A glutamate on one of the target's helices marked this site, sitting among leucines and close to a short strand. The target was TsaE, the ATPase subunit of the tRNA threonylcarbamoyltransferase complex, from 16SrIV (possibly a single domain of it), and the binder was a nanobody. All structures and binding effects here were computed, and none was measured.

Target sequence: MIKKSNKIINCGTKISNKTSETKKEGFSFMEKIKNNKKYKNKNIIILLEGCVGSGKTIFAKGIGKNLNIKQNINSPTFVLSKIYKTKNRKLYHLDLYRYISSNTEDKTIIFLIEELLENIEKNDIILIESCKDISNLINFWNFKINFIFINEKTRNISLKEKINYE

Starting nanobody: EVQLQASGGGFVQPGGSLRLSCAASGSAINALYMGWFRQAPGKEREFVSAILMVGRGTSYYADSVKGRFTISRDNSKNTVYLQMNSLRAEDTATYYCAPWNPLTNRGDYDYWGQGTQVTVSS

Predicted structure:
Amino acid sequence: MIKKSNKIINCGTKISNKTSETKKEGFSFMEKIKNNKKYKNKNIIILLEGCVGSGKTIFAKGIGKNLNIKQNINSPTFVLSKIYKTKNRKLYHLDLYRYISSNTEDKTIIFLIEELLENIEKNDIILIESCKDISNLINFWNFKINFIFINEKTRNISLKEKINYE
Amino acid sequence: EVQLQASGGGFVQPGGSLRLSCAASGSAINALYMGWFRQAPGKEREFVSAILMVGRGTSYYADSVKGRFTISRDNSKNTVYLQMNSLRAEDTATYYCAPWNPLTNRGDYDYWGQGTQVTVSS
């Protein structure tokens, strides 16, 4: 009867003082995931939360560099999403900023994300940028990274991991 | 630069059929959803159909075209198609393809081409 509930692990906080450091953090984050057997052959859903200009897309560029994505990874704000293909996986880059901060219904966003989840393959990565916490809108996610301005050049980058027990 | 080129339009009698093609290039290749839109003279551009570009490719249709139009894709050619059957006079319009935003039901105007004319006339 009693099962382990899902739990959220606070994996620490990093300070970034410039764009190159934020990009390096994205690269290092992705490297740790690739070397973690827990995520071998699994889909990975990564939430990037923070205000416009807080470093979410720069972090995403770091992830893309780690995956050897040759295209320039830019914010997909106007088109909602972009797909980047690699040799053995796809990166789905979504930006919900305009839609979360507008009158778009939560049900519409949930439906869209669930449809995408039904169509991804193992090893695929879903990277979702938003301006607020959407972890309650999505039934399944693995990592949440919070980007908080400290000052004009400096960001606080916090990482949480959700352990999903069956 | 134009990254989406629609083609295959023409003149057809009511009840007839046409197949439109949309070739993507540049950054338009990376779109998660591709859509067809149309604009009749004096009217606003409206959504026709869209398709998810990955997985099994879920398709979406405006109510006015359900059952008559079928969207499909060939990812090896970065091409999306619109098969239009049982055409009606009200389907007369210039047809455009663009990345589709399912949350707003709009296309991305940065990628629009000139479109292709479909004329249904008895």

Residues were numbered sequentially along each chain, without an antibody numbering scheme. In the starting model, the glutamate, Glu115, formed hydrogen bonds with the binder's Tyr33, Thr58 and Tyr60. CDR1 lay against the target strand carrying Ile83, CDR2 reached its Tyr92 and Asn119, and CDR3 covered its Leu80, Tyr99 and Leu112. Each round was compared with the baseline, the best design up to that point.

## Round 1: positions 52 and 54

What lysine in place of Leu52 and proline in place of Val54 did, together, was sharply reduce predicted binding. In CDR2, Leu52 had rested on the target's Glu115 and Asn119, and Val54 on its Tyr92. The variant could not be placed reliably. A buried charge or a distorted loop might have been responsible, but the two mutations were not separated.

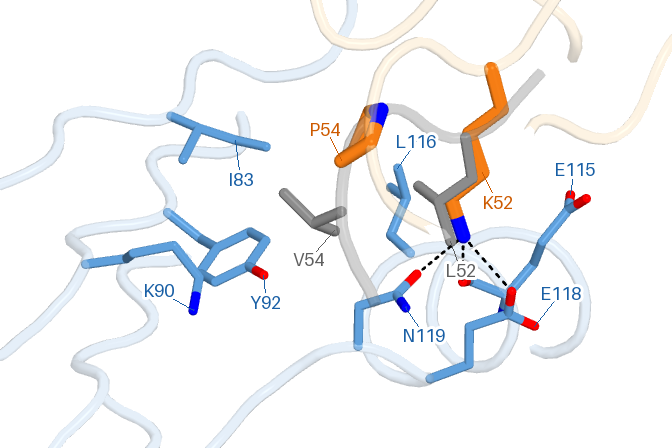
Lysine in place of Leu52 and proline in place of Val54 near the target's Tyr92, Glu115 and Asn119, with old side chains gray, new ones orange and target residues blue. Dashes in these pictures mark polar contacts in a single prediction; the text follows the consensus of the predictions, so the two can differ.

## Round 2: positions 30 and 102

The complex bearing aspartate in place of Asn30 and arginine in place of Pro102 was predicted to be tighter than the baseline. In CDR1, Asp30 kept the backbone hydrogen bond to the target's Ile83 and traded packing there for a salt bridge with Lys82. In CDR3, Pro102 had touched the target's Leu80 and Leu112, whereas Arg102 lay along Phe111 and Leu112 and paired with Glu115. Both new charges met opposite ones, a plausible source of the gain, though neither could be credited alone. Both entered the baseline.

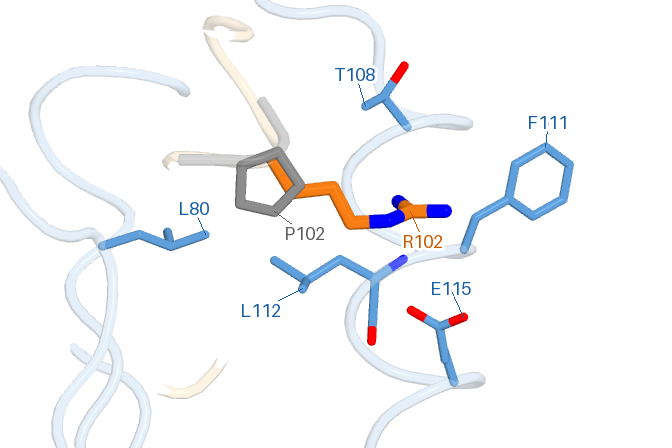
Arginine in place of Pro102, with the target's Phe111, Leu112 and Glu115.

## Round 3: position 30

In CDR1, tyrosine in place of Asp30 weakened predicted binding. The backbone bond to the target's Ile83 survived, and the ring packed against Ile83 and Gln71, also hydrogen bonding to the latter. The Lys82 salt bridge was gone, however, suggesting that charge served better than added bulk here. Asp30 stayed.

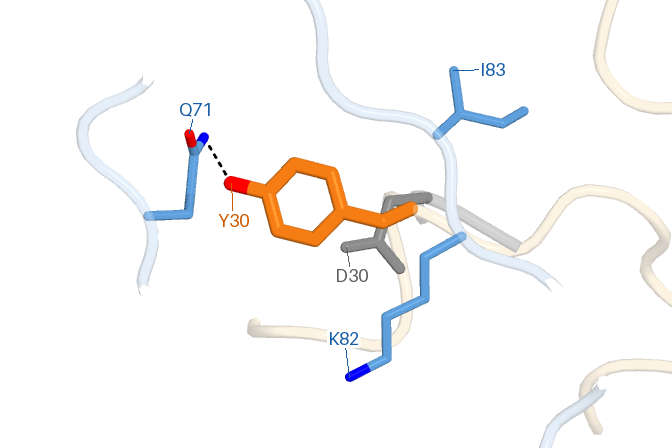
Tyrosine in place of Asp30, with the target's Gln71, Lys82 and Ile83.

## Round 4: position 103

What threonine in place of Leu103 did was cut predicted binding severely. This CDR3 leucine had nestled among the target's Leu80, Tyr99, Thr104, Thr108, Ile109 and Leu112. No dependable pose emerged for the variant. Threonine, shorter and polar, probably could not fill that largely hydrophobic pocket.

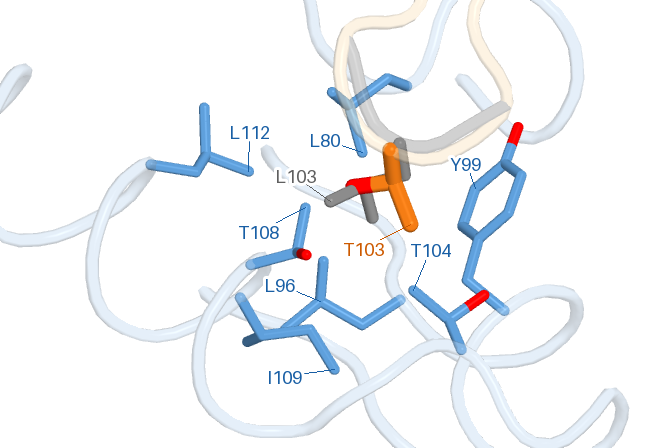
Threonine in place of Leu103, laid onto the earlier design's pose, with the target's Leu80, Tyr99, Ile109 and Leu112.

## Round 5: position 101

The complex with methionine in place of Asn101 was expected to be much looser than the baseline. In CDR3, Asn101 had both packed against the target's Tyr99 and hydrogen bonded to it. The variant's position was left uncertain, but a longer side chain without the amide was unlikely to preserve that bond.

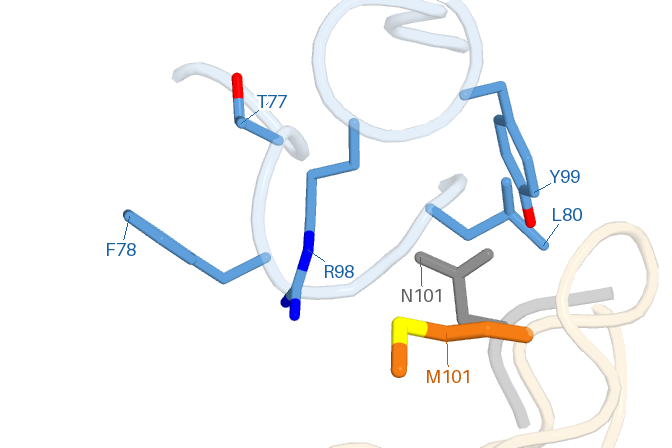
Methionine in place of Asn101, with the target's Phe78, Leu80 and Tyr99.

## Round 6: position 103

In CDR3, phenylalanine in place of Leu103 greatly weakened predicted binding. The leucine's fit among the target's Leu80, Tyr99, Ile109 and Leu112 gave way to an unresolved pose. Taken with threonine, this suggested that the pocket needed a particular size and shape as well as hydrophobicity.

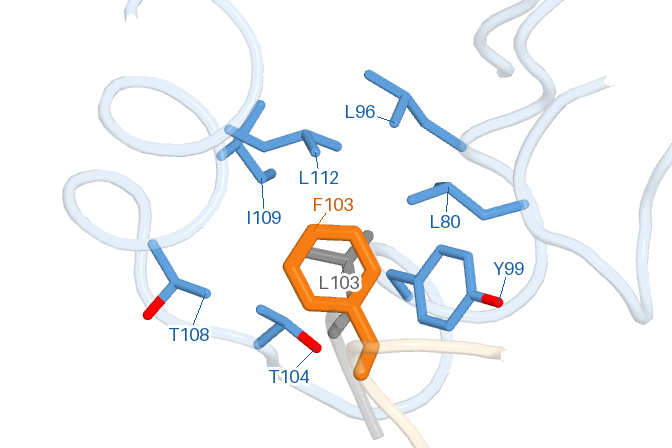
Phenylalanine in place of Leu103, with the target's Leu80, Tyr99, Ile109 and Leu112.

## Round 7: position 101

What histidine in place of Asn101 did was lower predicted binding steeply, leaving no trustworthy model of the complex. Histidine can form hydrogen bonds, but its ring may have been too bulky to reproduce the asparagine's approach to the target's Tyr99. Like methionine, it was larger than the residue it replaced.

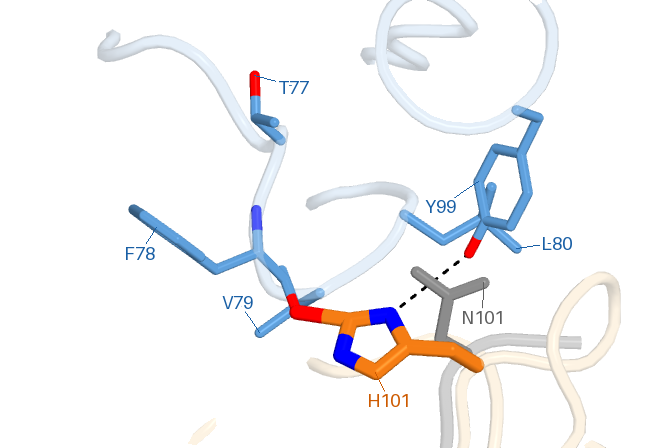
Histidine in place of Asn101, with the target's Phe78, Leu80 and Tyr99.

## Round 8: position 33

The complex carrying arginine in place of Tyr33 was predicted to be far looser than the baseline. The CDR1 tyrosine had covered the target's Leu112 and Glu115 while hydrogen bonding to the glutamate. Arginine offered a complementary charge, yet produced no convincing pose. Losing the ring may have mattered more, especially as the binder's Arg102 already paired with Glu115.

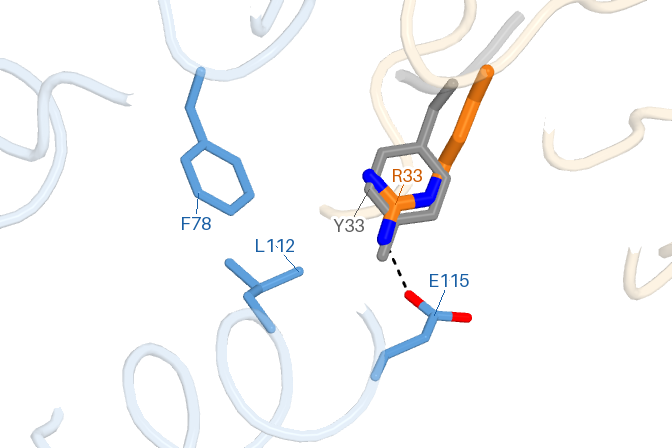
Arginine in place of Tyr33, with the target's Phe78, Leu112 and Glu115.

## Round 9: positions 32 and 102

Across CDR1 and CDR3, alanine in place of Leu32 and lysine in place of Arg102 weakened predicted binding. Leu32 had packed against the target's Ser81, Tyr92 and Leu116, and Arg102 had combined helix packing with the Glu115 salt bridge. The new pose was uncertain. Alanine removed hydrophobic bulk and lysine kept the charge without the flat guanidinium group, so either could have contributed.

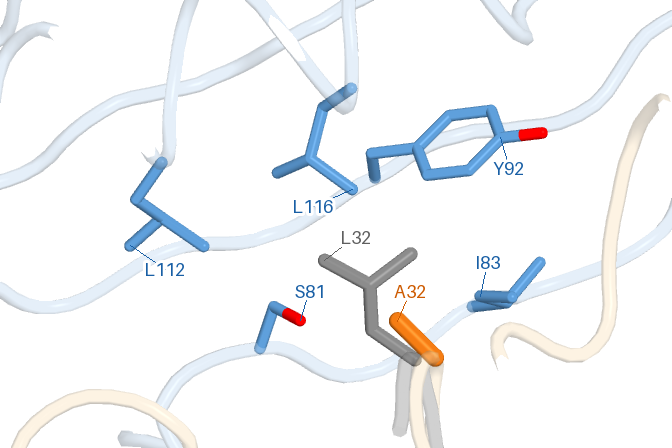
Alanine in place of Leu32, with the target's Ser81, Ile83, Tyr92 and Leu116.

## Round 10: position 58

What proline in place of Thr58 did was boost predicted binding. Proline gave up the threonine's hydrogen bond to the target's Glu115 but still packed against it. Elsewhere in CDR2, Gly55 gained a backbone hydrogen bond with the target's Asn119, and Leu52 lost contact with Glu115. The rigid proline may have settled the loop into a more suitable shape. Pro58 joined the baseline.

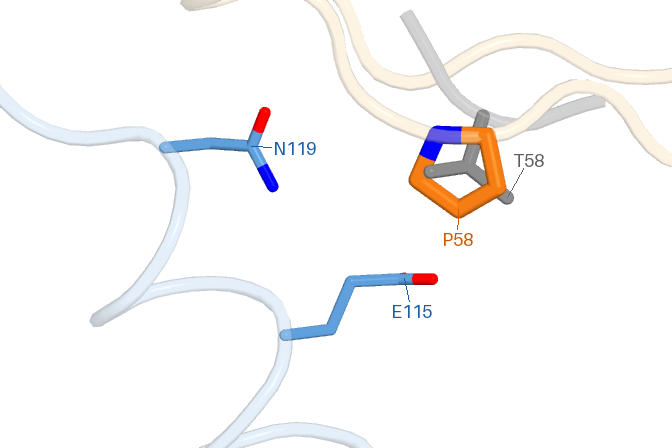
Proline in place of Thr58, with the target's Glu115 and Asn119.

## Round 11: position 32

The complex bearing histidine in place of Leu32 was expected to be much looser than the baseline. This CDR1 leucine had sat between the target's strand residues Ser81, Ile83 and Tyr92 and its helical Leu116. The variant found no clear placement, and a polar ring was probably a poor match for this mostly nonpolar groove.

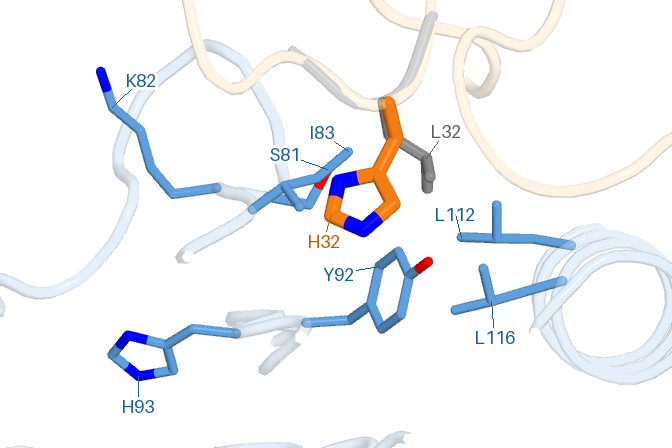
Histidine in place of Leu32, laid onto the earlier design's pose, with the target's Ser81, Ile83, Tyr92 and Leu116.

## Round 12: positions 57 and 107

In CDR2 and CDR3, threonine in place of Gly57 and leucine in place of Gly107 greatly weakened predicted binding. Position 57 only grazed the target's Asn119 before and after, and position 107 made no lasting contact in either design. The contacts did not explain the loss. Glycine allows backbone angles that other residues resist, so either loop might have been strained.

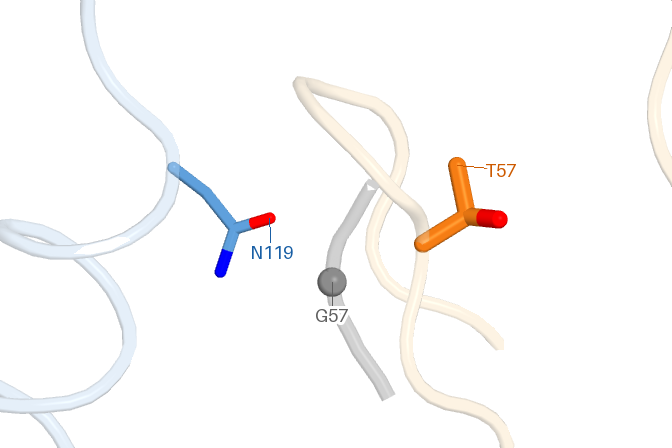
Threonine in place of Gly57, with the target's Asn119.

## Round 13: positions 31 and 57

What leucine in place of both Ala31 and Gly57 did was sharply reduce predicted binding. Ala31 in CDR1 had merely brushed the target's Ile83, as Gly57 had its Asn119, yet the variant could not be positioned with confidence. Gly57 had again been replaced in a poorly performing pair, which cast suspicion on that position without isolating it.

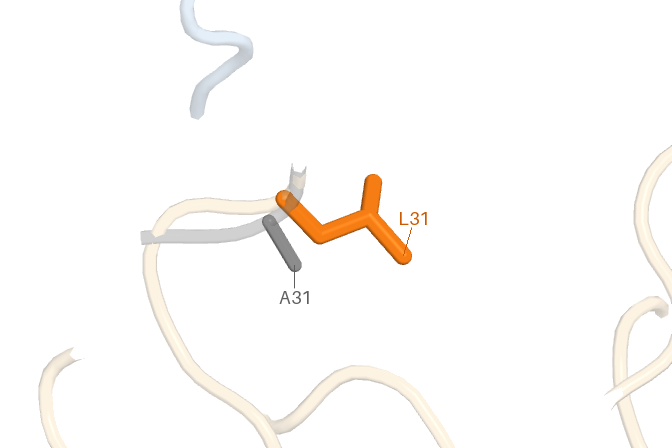
Leucine in place of Ala31, with no target residue near enough to draw.

## Round 14: positions 58 and 103

The complex with tyrosine in place of Pro58 and tryptophan in place of Leu103 was predicted to be far looser than the baseline. Pro58 had leaned on the target's Glu115, and Leu103 had filled the pocket beside its Leu80 and Tyr99. No reliable pose remained. An oversized tryptophan would fit the phenylalanine result, although losing the proline could also have hurt.

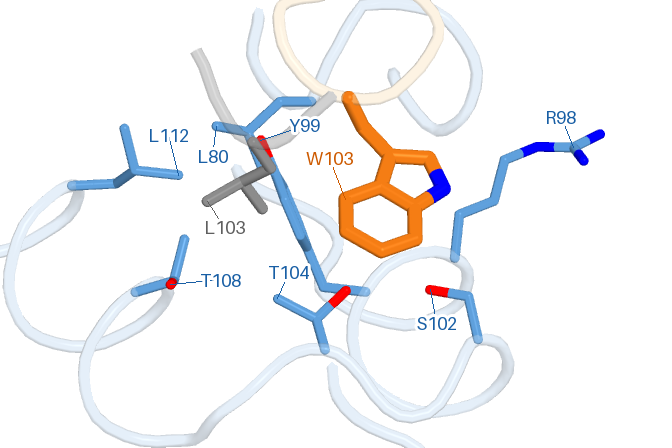
Tryptophan in place of Leu103, with the target's Leu80, Tyr99, Thr108 and Leu112.

## Round 15: position 107

In CDR3, isoleucine in place of Gly107 strengthened predicted binding. Neither residue touched the target consistently. The binder's neighboring Asp108, however, gained packing against the target's Leu80 and hydrogen bonds to the backbone of Leu80 and Ser81, while the binder's Asn101 lost its packing on Tyr99. The branched side chain may have acted indirectly by shaping the loop. Glycine was evidently dispensable here, though the role of the leucine in round 12 remained open. Ile107 entered the baseline.

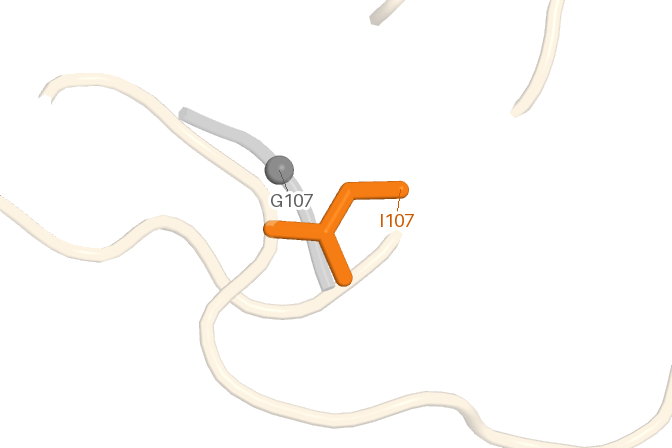
Isoleucine in place of Gly107, with no target residue near enough to draw.

## Round 16: position 54

What tyrosine in place of Val54 did was lower predicted binding severely. The CDR2 valine had packed against the target's Tyr92, whereas the tyrosine lay against Ile83 and Lys90. The larger ring apparently did not fit the valine's spot. The binder's Asp30 regained its Lys82 salt bridge, absent from the baseline by then, without making up the loss.

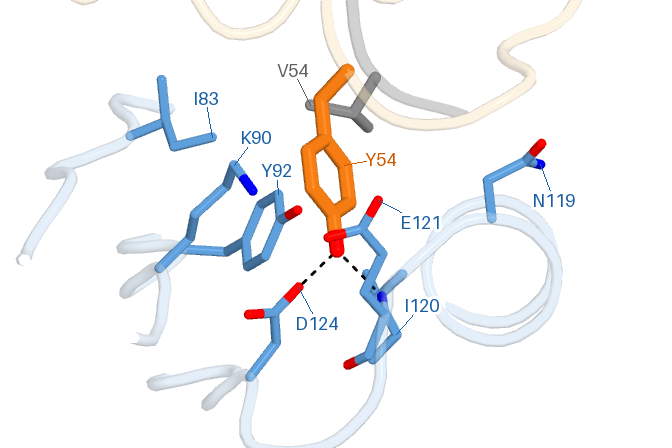
Tyrosine in place of Val54, with the target's Ile83, Lys90 and Tyr92.

## Round 17: position 101

The complex bearing aspartate in place of Asn101 was expected to be looser than the baseline. Asn101 had packed on the target's Leu80 and hydrogen bonded to Tyr99, while aspartate only skimmed Leu80 and Arg98. The binder's Asp108 lost its Val79 packing and its bond to the Leu80 backbone, and its Tyr33 lost packing on Glu115. The binder's Arg106 gained a bond to the target's Phe78 backbone but came close to the like-charged Arg98. Aspartate cost less than methionine or histidine had, suggesting that both small size and a neutral amide mattered.

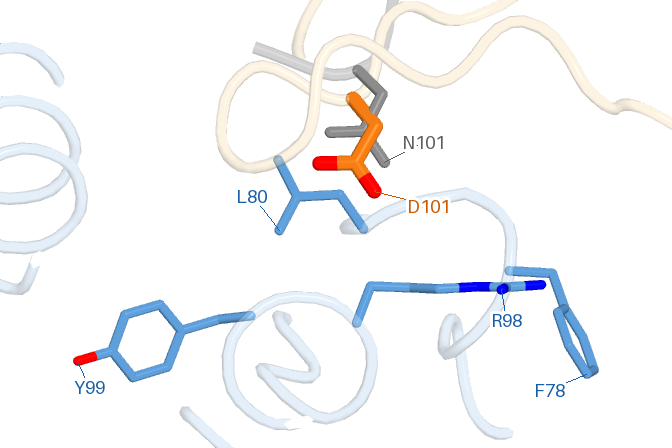
Aspartate in place of Asn101, with the target's Leu80, Arg98 and Tyr99.

## What the predictions favored

The best design came from round 15 and carried Asp30, Pro58, Arg102 and Ile107. It was predicted to bind far better than the starting nanobody, with a confidently modelled interface.

Final nanobody: EVQLQASGGGFVQPGGSLRLSCAASGSAIDALYMGWFRQAPGKEREFVSAILMVGRGPSYYADSVKGRFTISRDNSKNTVYLQMNSLRAEDTATYYCAPWNRLTNRIDYDYWGQGTQVTVSS

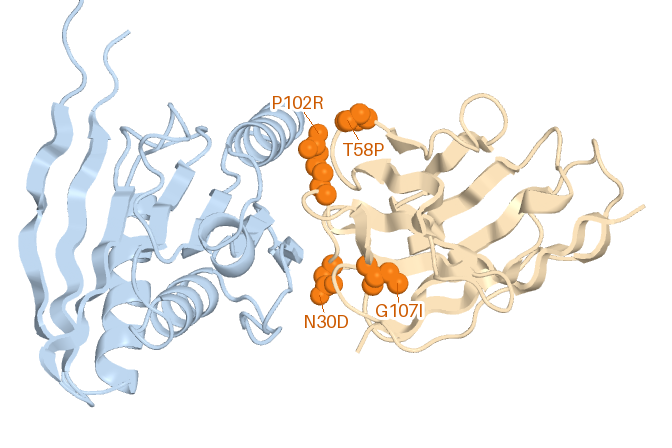
The whole final complex, with the target pale blue, the binder pale orange and the side chains that differ from the start as orange spheres.

The predictions favored closely fitting aliphatic residues on the binder: Leu103 in the pocket formed by the target's Leu80, Tyr99, Ile109 and Leu112, Leu32 between its strands and Leu116, and Val54 on its Tyr92. Around the target's Glu115, they favored hydrogen bonds from Tyr33 and a salt bridge from Arg102, with Tyr60 contributing a further bond that was never tested by mutation. The small, neutral Asn101 suited the target's Tyr99. Aspartate did better than tyrosine at position 30, although its salt bridge was absent from the final model. Pro58 and Ile107 seemed to help through loop shape, the latter by bringing Asp108 to the target's backbone.

The predictions argued against aromatic rings at binder positions 32, 54 and 103, a short polar residue at 103, extra bulk or negative charge at 101, and arginine at 33. More tentatively, since these were only changed in pairs, they favored keeping Ala31, Leu52 and Gly57.